The target is signal peptidase I from Mesomycoplasma conjunctivae.

Target sequence: MSPTLQDKQILLAQKNIGNIKRNDIVIFDFNNQVFIKRVVALPRDLVQIDAEGKIFINNLFFKQSNNSFFFNSSWVIPDKSFFALGDNLDQSLDSRQLGTFLLKTIRLKIER

Starting antibody Fv, numbered sequentially along each chain: VH: QVQLVQSGAEVKKPGSSVKVSCKASGYTKNTNSVHWVRQAPGQGLEWMGWIMQVNGRTQYNEKFKGRVTITADKSTSTAYMELSSLRSEDTAVYYCARFELGHEYWGQGTTVTVSS VL: DIQMTQSPSSLSASVGDRVTITCKASQNIGYALAWYQQKPGKAPKSLISSASYRLSGVPSRFSGSGSGTDFTLTISSLQPEDFATYFCQQNEDEPFTFGQGTKVEIK

The two are predicted to dock like this:
């Protein structure tokens, strides 16, 4: 791990805790583990997975999922929370299984 | 099938307001969203704002500086866009678009003419 | 606001030609890009969502590609019914801005 990258990530997290946007990649804590996932939805957003595994964020198509376990699922994101997905949907443990995460648990935001 | 029918053409004076309606016929769900988009004569498309039906959340294009208000009436399956303090540059065709689980429905457009 | 720049602003092509329209975003929008077709006097019609997902009922000659800031709509074999203006739109962050449009004329 590069020291320069780690220092930059810490500075961004300090500046951006109140400025998390959809599609940011964040590093956060859950159940004493560190997760790196993409924020796909924020408070009051709607996430849906249809009968064919298509994922919609606020009714706009986002990505196709092949994991039928989550077909026909829907979430409205509560306050102070976010919904996150791994970029490889078929190999990711994320909000589809774990539910929403708390915004206060975000350590860092990775610049795109 | 869902059909979106918008209110008829309007001619307005500068400084007044217009309220365009967009009624969905057929079955609709409360998880849809409605966007409003306008197009001035000979110009491109301009996003005005949207409403998400499940919780009434709205977002507006700041270009309009609070002149636009988007609402929805679930009991009549009708969305509304109101634009106040009209100017001649607000002359355009106004479209509603409903998004619902991979389906996208557009109204026929409503011409609003603001004559000085 | 995220600015979307399309090119070219217009083009003329013959039936059967391969047509390519580009769209550039002023910042990284990931895959959050849609393509629309609009014929004169009609509402826009969505063709492509999420950069490359072709919507149901859209002919297979339409394809989208790209990510980040650079996106392309391709019509592999232009048909007479493809005479229209094409718009890209980003949906990464509000306001969901459109490109200026590309008018495609059939020779």
């Amino acid at each position: 791990m590069s020291p320069t990258l780690q220092d930059k990530q810490i500075l961004l997290a300090q500046k951006n805790i109140g400025n998390i946007k959809r599609n940011d990649i964040v590093i956060f804590d859950f159940n004493n583990q560190v997760f790196i996932k993409r924020v796909v939805a924020l408070p009051r957003d709607l996430v849906q997975i249809d009968a064919e595994g298509k994922i919609f964020i606020n009714n706009l198509f986002f990505k196709q999922s092949n994991n039928s376990f989550f077909f026909n699922s829907s979430w409205v994101i509560p306050d102070k929370s976010f919904f996150a997905l791994g970029d490889n949907l078929d190999q990711s443990l994320d909000s589809r299984q774990l539910g929403t995460f708390l915004l206060k648990t975000i350590r860092l935001k990775i610049e795109r | 099938q869902v059909q979106l029918v918008q209110s008829g053409a309007e001619v307005k004076k500068p400084g007044s307001s217009v309220k365009v309606s967009c009624k969905a016929s057929g079955y609709t769900k409360n998880t849809n969203s409605v966007h409003w988009v306008r197009q001035a004569p000979g110009q491109g498309l301009e996003w005005m704002g949207w409403i998400m039906q499940v919780n009434g959340r709205t977002q507006y294009n700041e270009k309009f500086k609070g002149r636009v208000t988007i609402t929805a009436d679930k009991s009549t399956s009708t969305a509304y866009m109101e634009l106040s303090s009209l100017r001649s540059e607000d002359t355009a065709v106004y479209y509603c678009a409903r998004f619902e689980l991979g389906h996208e429905y557009w109204g026929q457009g409503t011409t609003v003419t603001v004559s000085s | 606001d995220i600015q979307m720049t399309q090119s070219p602003s217009s083009l003329s092509a013959s039936v059967g030609d391969r047509v390519t329209i580009t769209c550039k975003a002023s910042q990284n929008i990931g895959y959050a890009l849609a393509w629309y077709q609009q014929k004169p006097g009609k509402a826009p019609k969505s063709l492509i969502s999420s950069a490359s997902y072709r919507l149901s009922g859209v002919p297979s000659r339409f394809s989208g590609s790209g990510s980040g800031t650079d996106f392309t709509l391709t019509i592999s074999s232009l048909q007479p019914e493809d005479f229209a203006t094409y718009f890209c739109q980003q949906n990464e962050d509000e306001p969901f801005t459109f490109g200026q449009g590309t008018k495609v004329e059939i020779k």

Every structure and outcome here was computed by prediction, and none was measured in an experiment.

## Round 1: heavy-chain 52, light-chain 50

Serine in place of heavy-chain Met52, together with valine in place of light-chain Ser50, underperformed badly in silico. Met52, in CDR-H2, had rested against the target's Asp45, Leu46 and Asn58. Ser50, in CDR-L2, had touched the target's Phe61 and hydrogen-bonded to its Phe62 backbone.

The variant could not be placed reliably on the target. Serine lacks methionine's reach and valine has no hydroxyl, so either mutation could have been responsible.

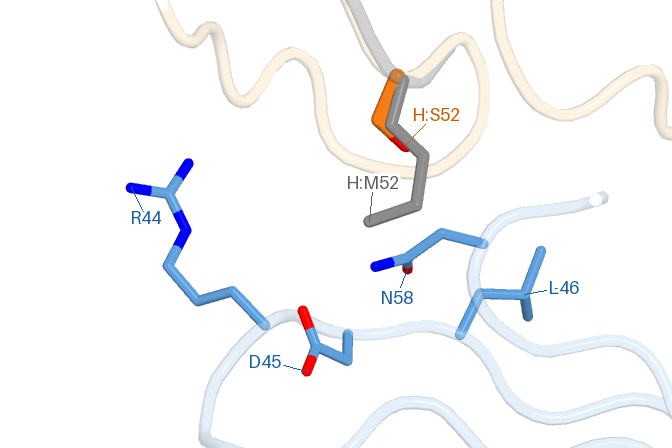
Serine in place of heavy-chain Met52, overlaid on the parent's pose near target Arg44, Asp45, Leu46 and Asn58, with the old side chain gray, the new one orange and target residues blue. Dashes in these pictures mark polar contacts in a single prediction; the text follows the consensus of the predictions, so the two can differ.

## Round 2: heavy-chain 57

With tyrosine in place of heavy-chain Arg57, the predicted effect was positive. This CDR-H2 arginine had formed a salt bridge with the target's Asp45, but it also lay against the target's Arg44 and near the like-charged Arg22. Tyrosine kept the Arg44 contact without the charge, and relief from repulsion plausibly outweighed the lost bridge.

Elsewhere, heavy-chain Thr31 reached the target's Leu46, and the backbones of heavy-chain Leu101 and Gly102 bonded to its Asn59. Heavy-chain Ser33 lost its backbone bond to that asparagine, and heavy-chain Val54 left the target's Val76. This variant became the parent sequence.

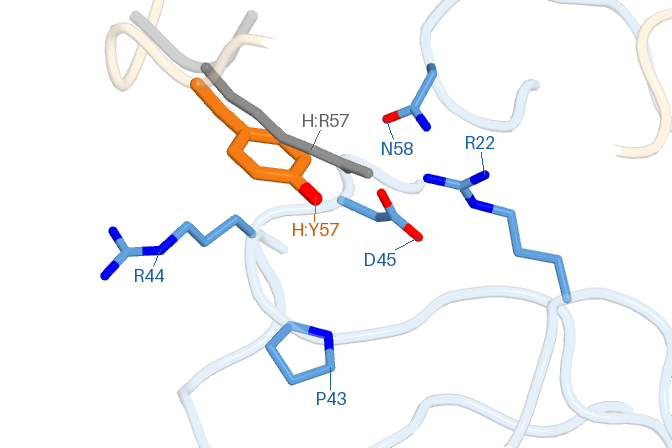
Tyrosine in place of heavy-chain Arg57, with target Arg22, Pro43, Arg44, Asp45 and Asn58.

## Round 3: heavy-chain 102, light-chain 92

Tyrosine in place of heavy-chain Gly102 and histidine in place of light-chain Glu92 had a strongly negative predicted effect. Gly102, in CDR-H3, had bonded backbone to backbone with the target's Asn59. Glu92, in CDR-L3, had hydrogen-bonded to the target's Asn23 and paired with its Arg112.

No dependable pose emerged. A large ring may have disturbed a loop shaped by glycine, while histidine gave up the negative charge, but their effects could not be separated.

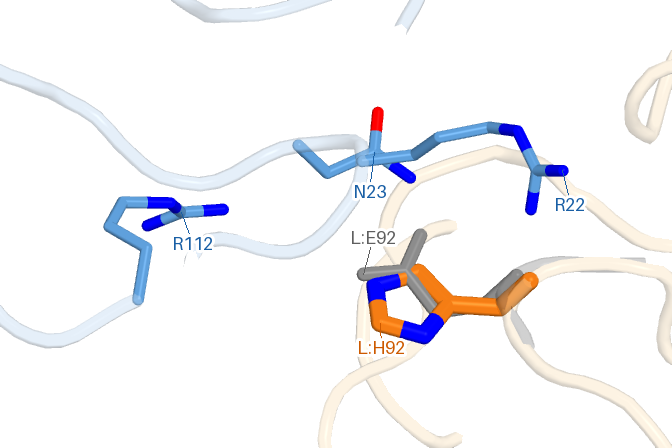
Histidine in place of light-chain Glu92, with target Arg22, Asn23 and Arg112.

## Round 4: heavy-chain 52, light-chain 49

A variant with isoleucine in place of heavy-chain Met52 and glutamate in place of light-chain Ser49 underperformed in silico. Isoleucine still touched the target's Asn58 but missed Leu46, perhaps because it is shorter and branched. Heavy-chain Thr31 also lost that leucine, and heavy-chain Gly102 lost its bond to the target's Asn59.

Framework residue Ser49 had only grazed the target's Phe61, whereas glutamate hydrogen-bonded to its backbone. That gain, and a bond from heavy-chain Ser33 to the target's Asn58 backbone, apparently did not cover the losses.

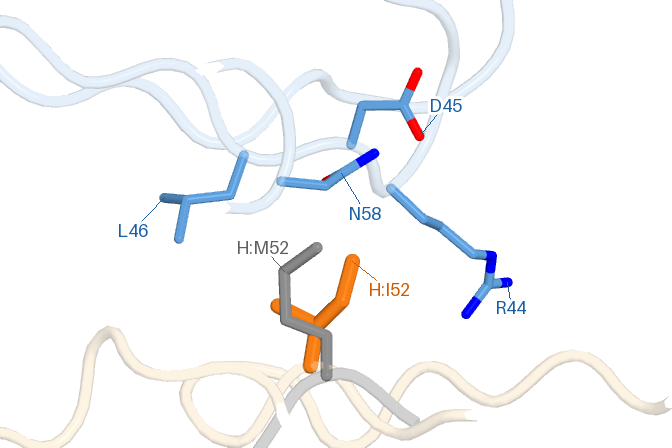
Isoleucine in place of heavy-chain Met52, with target Arg44, Asp45, Leu46 and Asn58.

## Round 5: heavy-chain 52

Arginine in place of heavy-chain Met52 fell far below the parent sequence in silico, leaving the binding geometry uncertain. Methionine had offered a flexible, nonpolar surface to the target's Leu46 and Asn58. Arginine probably suited that spot poorly, bringing a bulky positive group beside a leucine and near the target's Arg44.

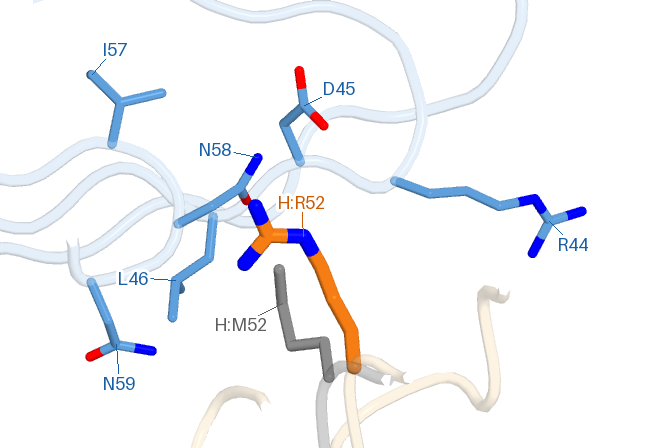
Arginine in place of heavy-chain Met52, overlaid on the parent's pose with target Arg44, Asp45, Leu46, Ile57, Asn58 and Asn59.

## Round 6: light-chain 49

The predicted effect of isoleucine in place of light-chain Ser49 was sharply negative, and the complex had no trustworthy pose. Serine's faint contact with the target's Phe61 does not explain so large a drop. A branched, nonpolar side chain may have crowded this position just before CDR-L2.

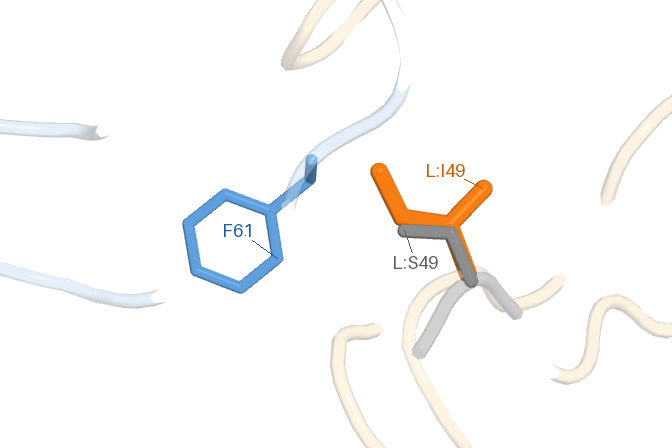
Isoleucine in place of light-chain Ser49, overlaid on the parent's pose beside target Phe61.

## Round 7: heavy-chain 54

Tryptophan in place of heavy-chain Val54 performed about as well as the parent sequence in silico. Valine had made no lasting contact from this CDR-H2 position. Tryptophan spread across the target's Leu46, Asn58 and Val76 and hydrogen-bonded to its Arg44 backbone, while light-chain Asn28 reached the target's Arg112.

However, heavy-chain Met52 moved off the target's Leu46 and Asn58 and onto Arg44. The new ring seemed largely to take over surface that was already covered, and it was not kept.

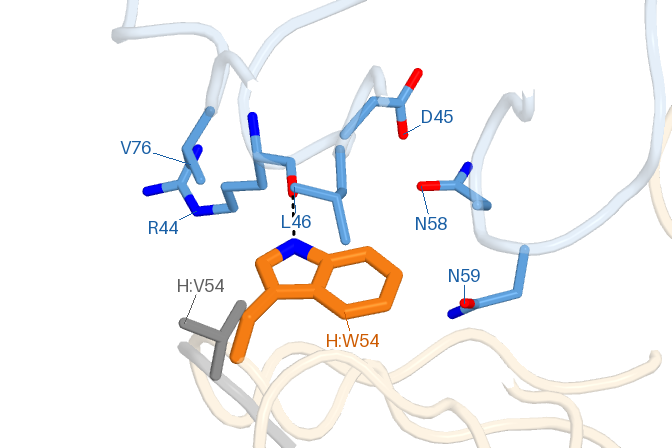
Tryptophan in place of heavy-chain Val54, with target Arg44, Asp45, Leu46, Asn58, Asn59 and Val76.

## Round 8: heavy-chain 33, light-chain 53

Threonine in place of heavy-chain Ser33, with lysine in place of light-chain Tyr53, had an essentially neutral predicted effect. Like serine, the CDR-H1 threonine only brushed the target's Asn58 and Asn59. Tyr53, in CDR-L2, had lain against the target's Lys54 and Phe61, whereas lysine merely skimmed Lys54. Heavy-chain Met52 also lost the target's Asn58.

These losses cost surprisingly little, suggesting that the ring was dispensable in this pairing. Neither mutation was retained.

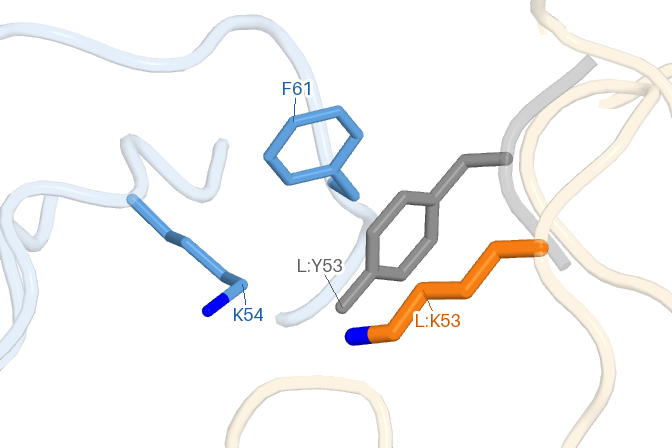
Lysine in place of light-chain Tyr53, with target Lys54 and Phe61.

## Round 9: light-chain 49 and 92

Phenylalanine in place of both light-chain Ser49 and Glu92 underperformed by a wide margin in silico, with no credible pose. The first mutation added bulk near the target's Phe61, where isoleucine alone had fared badly. The second put a nonpolar ring where glutamate had engaged the target's Asn23 and Arg112. Either could account for the result.

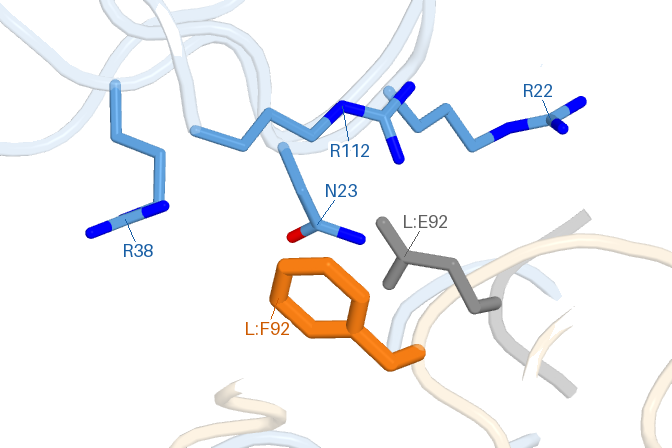
Phenylalanine in place of light-chain Glu92, with target Arg22, Asn23, Arg38 and Arg112.

## Round 10: heavy-chain 32, light-chain 94

For histidine in place of heavy-chain Asn32 plus isoleucine in place of light-chain Glu94, the predicted effect was negative. Position 32, in CDR-H1, stayed at the fringe of the target's Asn59. In CDR-L3, isoleucine found nothing to replace glutamate's salt bridge with the target's Arg22.

Heavy-chain Ser33 regained its backbone bond to the target's Asn59, but heavy-chain Leu101 and Gly102 lost theirs, and heavy-chain Thr31 left the target's Leu46. Both the missing charge pair and this rearrangement may have contributed.

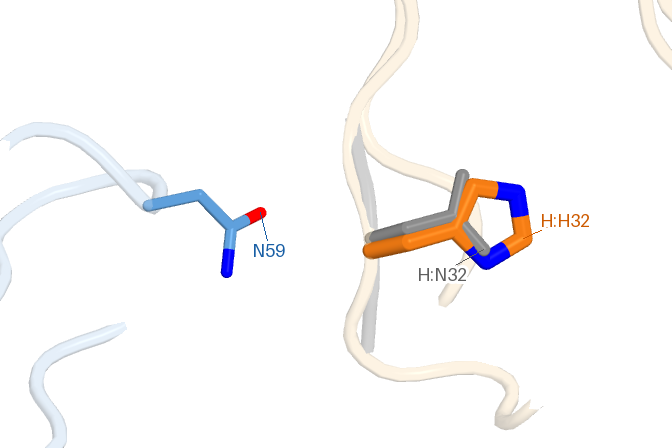
Histidine in place of heavy-chain Asn32, beside target Asn59.

## Round 11: heavy-chain 57, light-chain 92

Glutamine in place of heavy-chain Tyr57 and threonine in place of light-chain Glu92 roughly matched the parent sequence in silico. Glutamine still leaned on the target's Arg44, consistent with neutrality mattering more here than a ring. Threonine gave up the target's Asn23 and Arg112 but formed backbone-mediated hydrogen bonds with its Arg22, so a negative charge at 92 appeared optional. The parent sequence stayed unchanged.

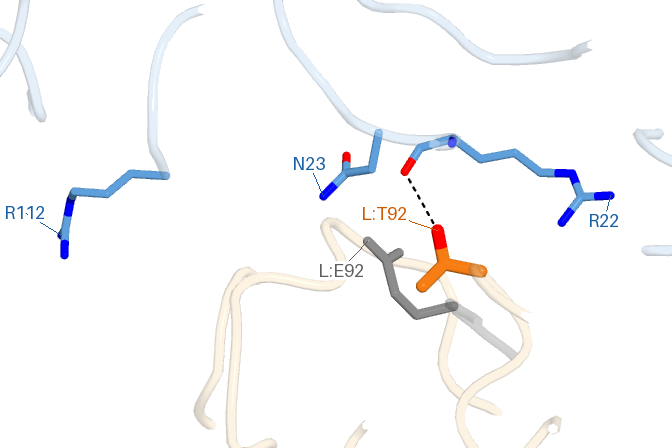
Threonine in place of light-chain Glu92, with target Arg22, Asn23 and Arg112.

## Round 12: heavy-chain 32 and 101

Leucine in place of heavy-chain Asn32, combined with methionine in place of heavy-chain Leu101, had a large negative predicted effect. Asn32 had hardly met the target. Leu101, in CDR-H3, had nestled against the target's Gln48 and Phe56 while its backbone bonded to Asn59.

The variant's position on the target was unresolved. Methionine may have fitted less snugly, or losing the polar asparagine may have reshaped CDR-H1.

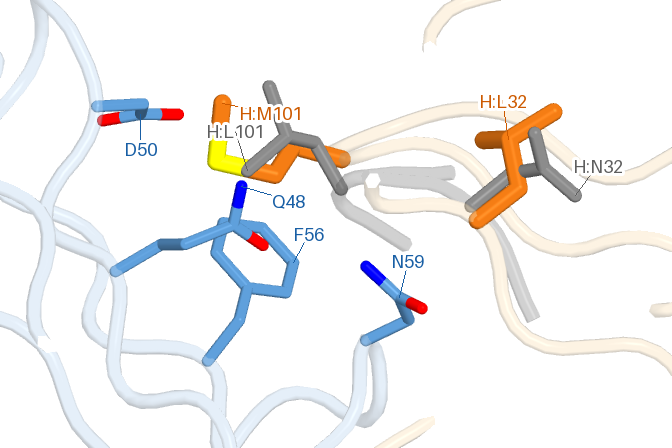
Methionine in place of heavy-chain Leu101 and leucine in place of heavy-chain Asn32, with target Gln48, Asp50, Phe56 and Asn59.

## Round 13: heavy-chain 99

Leucine in place of heavy-chain Phe99 made little difference in silico. Both side chains met the target's Leu60 from CDR-H3, suggesting that this contact needed nonpolar surface but not necessarily an aromatic ring. Phenylalanine remained in the parent sequence.

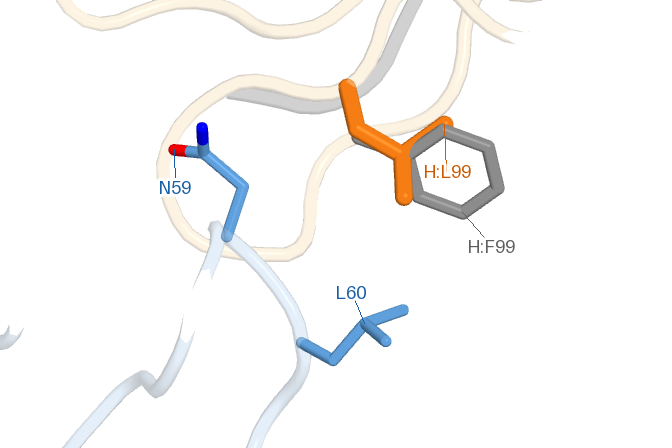
Leucine in place of heavy-chain Phe99, with target Asn59 and Leu60.

## Round 14: light-chain 30 and 91

Tyrosine in place of light-chain Gly30, alongside histidine in place of light-chain Asn91, outperformed the parent sequence in silico. Glycine had made no persistent contact from CDR-L1. Tyrosine reached the target's Asn23, against which light-chain Glu92 stopped packing while keeping its hydrogen bond. In CDR-L3, histidine preserved asparagine's contact with the target's Leu60.

The rings may have covered these surfaces more fully, though neither was tested alone. Both entered the parent sequence.

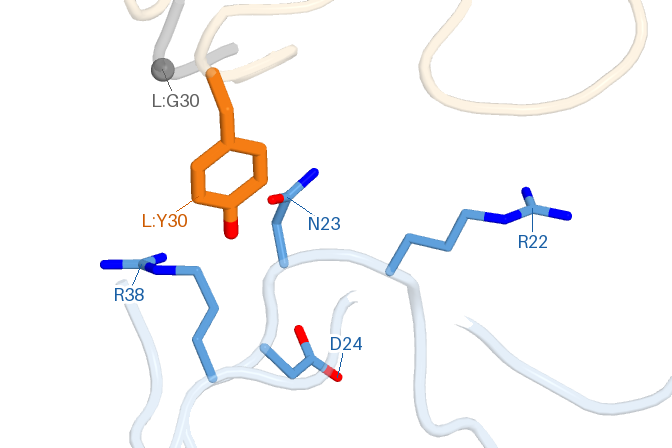
Tyrosine in place of light-chain Gly30, with target Arg22, Asn23, Asp24 and Arg38.

## Round 15: heavy-chain 100, light-chain 53

Alanine in place of heavy-chain Glu100 and isoleucine in place of light-chain Tyr53 underperformed severely in silico, giving no reliable pose. Glu100 had only just reached the target's Asn59, while Tyr53 had covered its Lys54 and Phe61.

Since lysine had been tolerated at 53, losing the ring seemed an incomplete explanation. Isoleucine's branching may have fitted poorly, or Glu100 may have supported CDR-H3's shape.

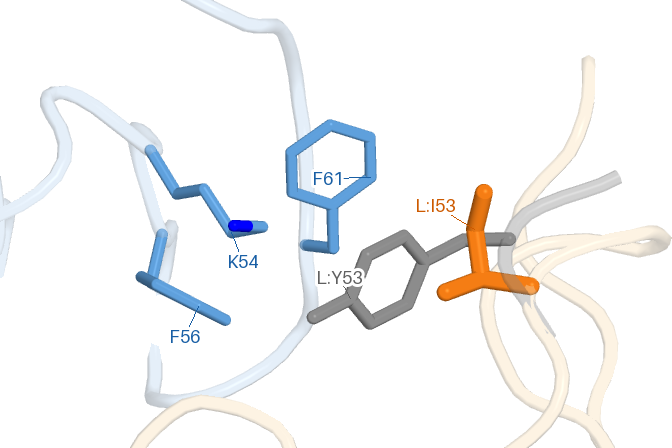
Isoleucine in place of light-chain Tyr53, with target Lys54, Phe56 and Phe61.

## The best design and the target's preferences

The best design came from round 14 and carried heavy-chain Tyr57 with light-chain Tyr30 and His91. It far outperformed the starting antibody in silico, although its predicted interface was only moderately confident.

Final sequence: VH: QVQLVQSGAEVKKPGSSVKVSCKASGYTKNTNSVHWVRQAPGQGLEWMGWIMQVNGYTQYNEKFKGRVTITADKSTSTAYMELSSLRSEDTAVYYCARFELGHEYWGQGTTVTVSS VL: DIQMTQSPSSLSASVGDRVTITCKASQNIYYALAWYQQKPGKAPKSLISSASYRLSGVPSRFSGSGSGTDFTLTISSLQPEDFATYFCQQHEDEPFTFGQGTKVEIK

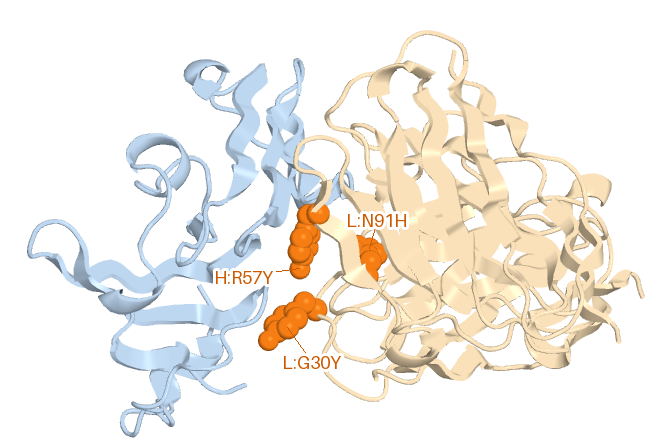
The whole final complex, with the target pale blue, the binder pale orange and side chains that differ from the start as orange spheres.

On the heavy chain, the predictions favor a neutral residue at 57 against the target's Arg44, flexible Met52 over its Leu46 and Asn58, and phenylalanine or leucine at 99 against its Leu60. They also support preserving Leu101 beside the target's Gln48 and Phe56, along with CDR-H3's backbone bonds to its Asn59, although those residues were only changed in combination.

On the light chain, they favor Tyr30 and His91 as a pair, meeting the target's Asn23 and Leu60, and small serines at 49 and 50 near its Phe61. Acidic Asp93 and Glu94 complemented the target's Lys21 and Arg22 in the final model, while position 92 accepted glutamate or threonine.

The predictions argue most directly against arginine at heavy-chain 52 or 57 and isoleucine at light-chain 49, and more tentatively against rings at light-chain 92 or heavy-chain 102. Extra bulk that mostly displaced an existing contact, as at heavy-chain 54, brought no predicted gain.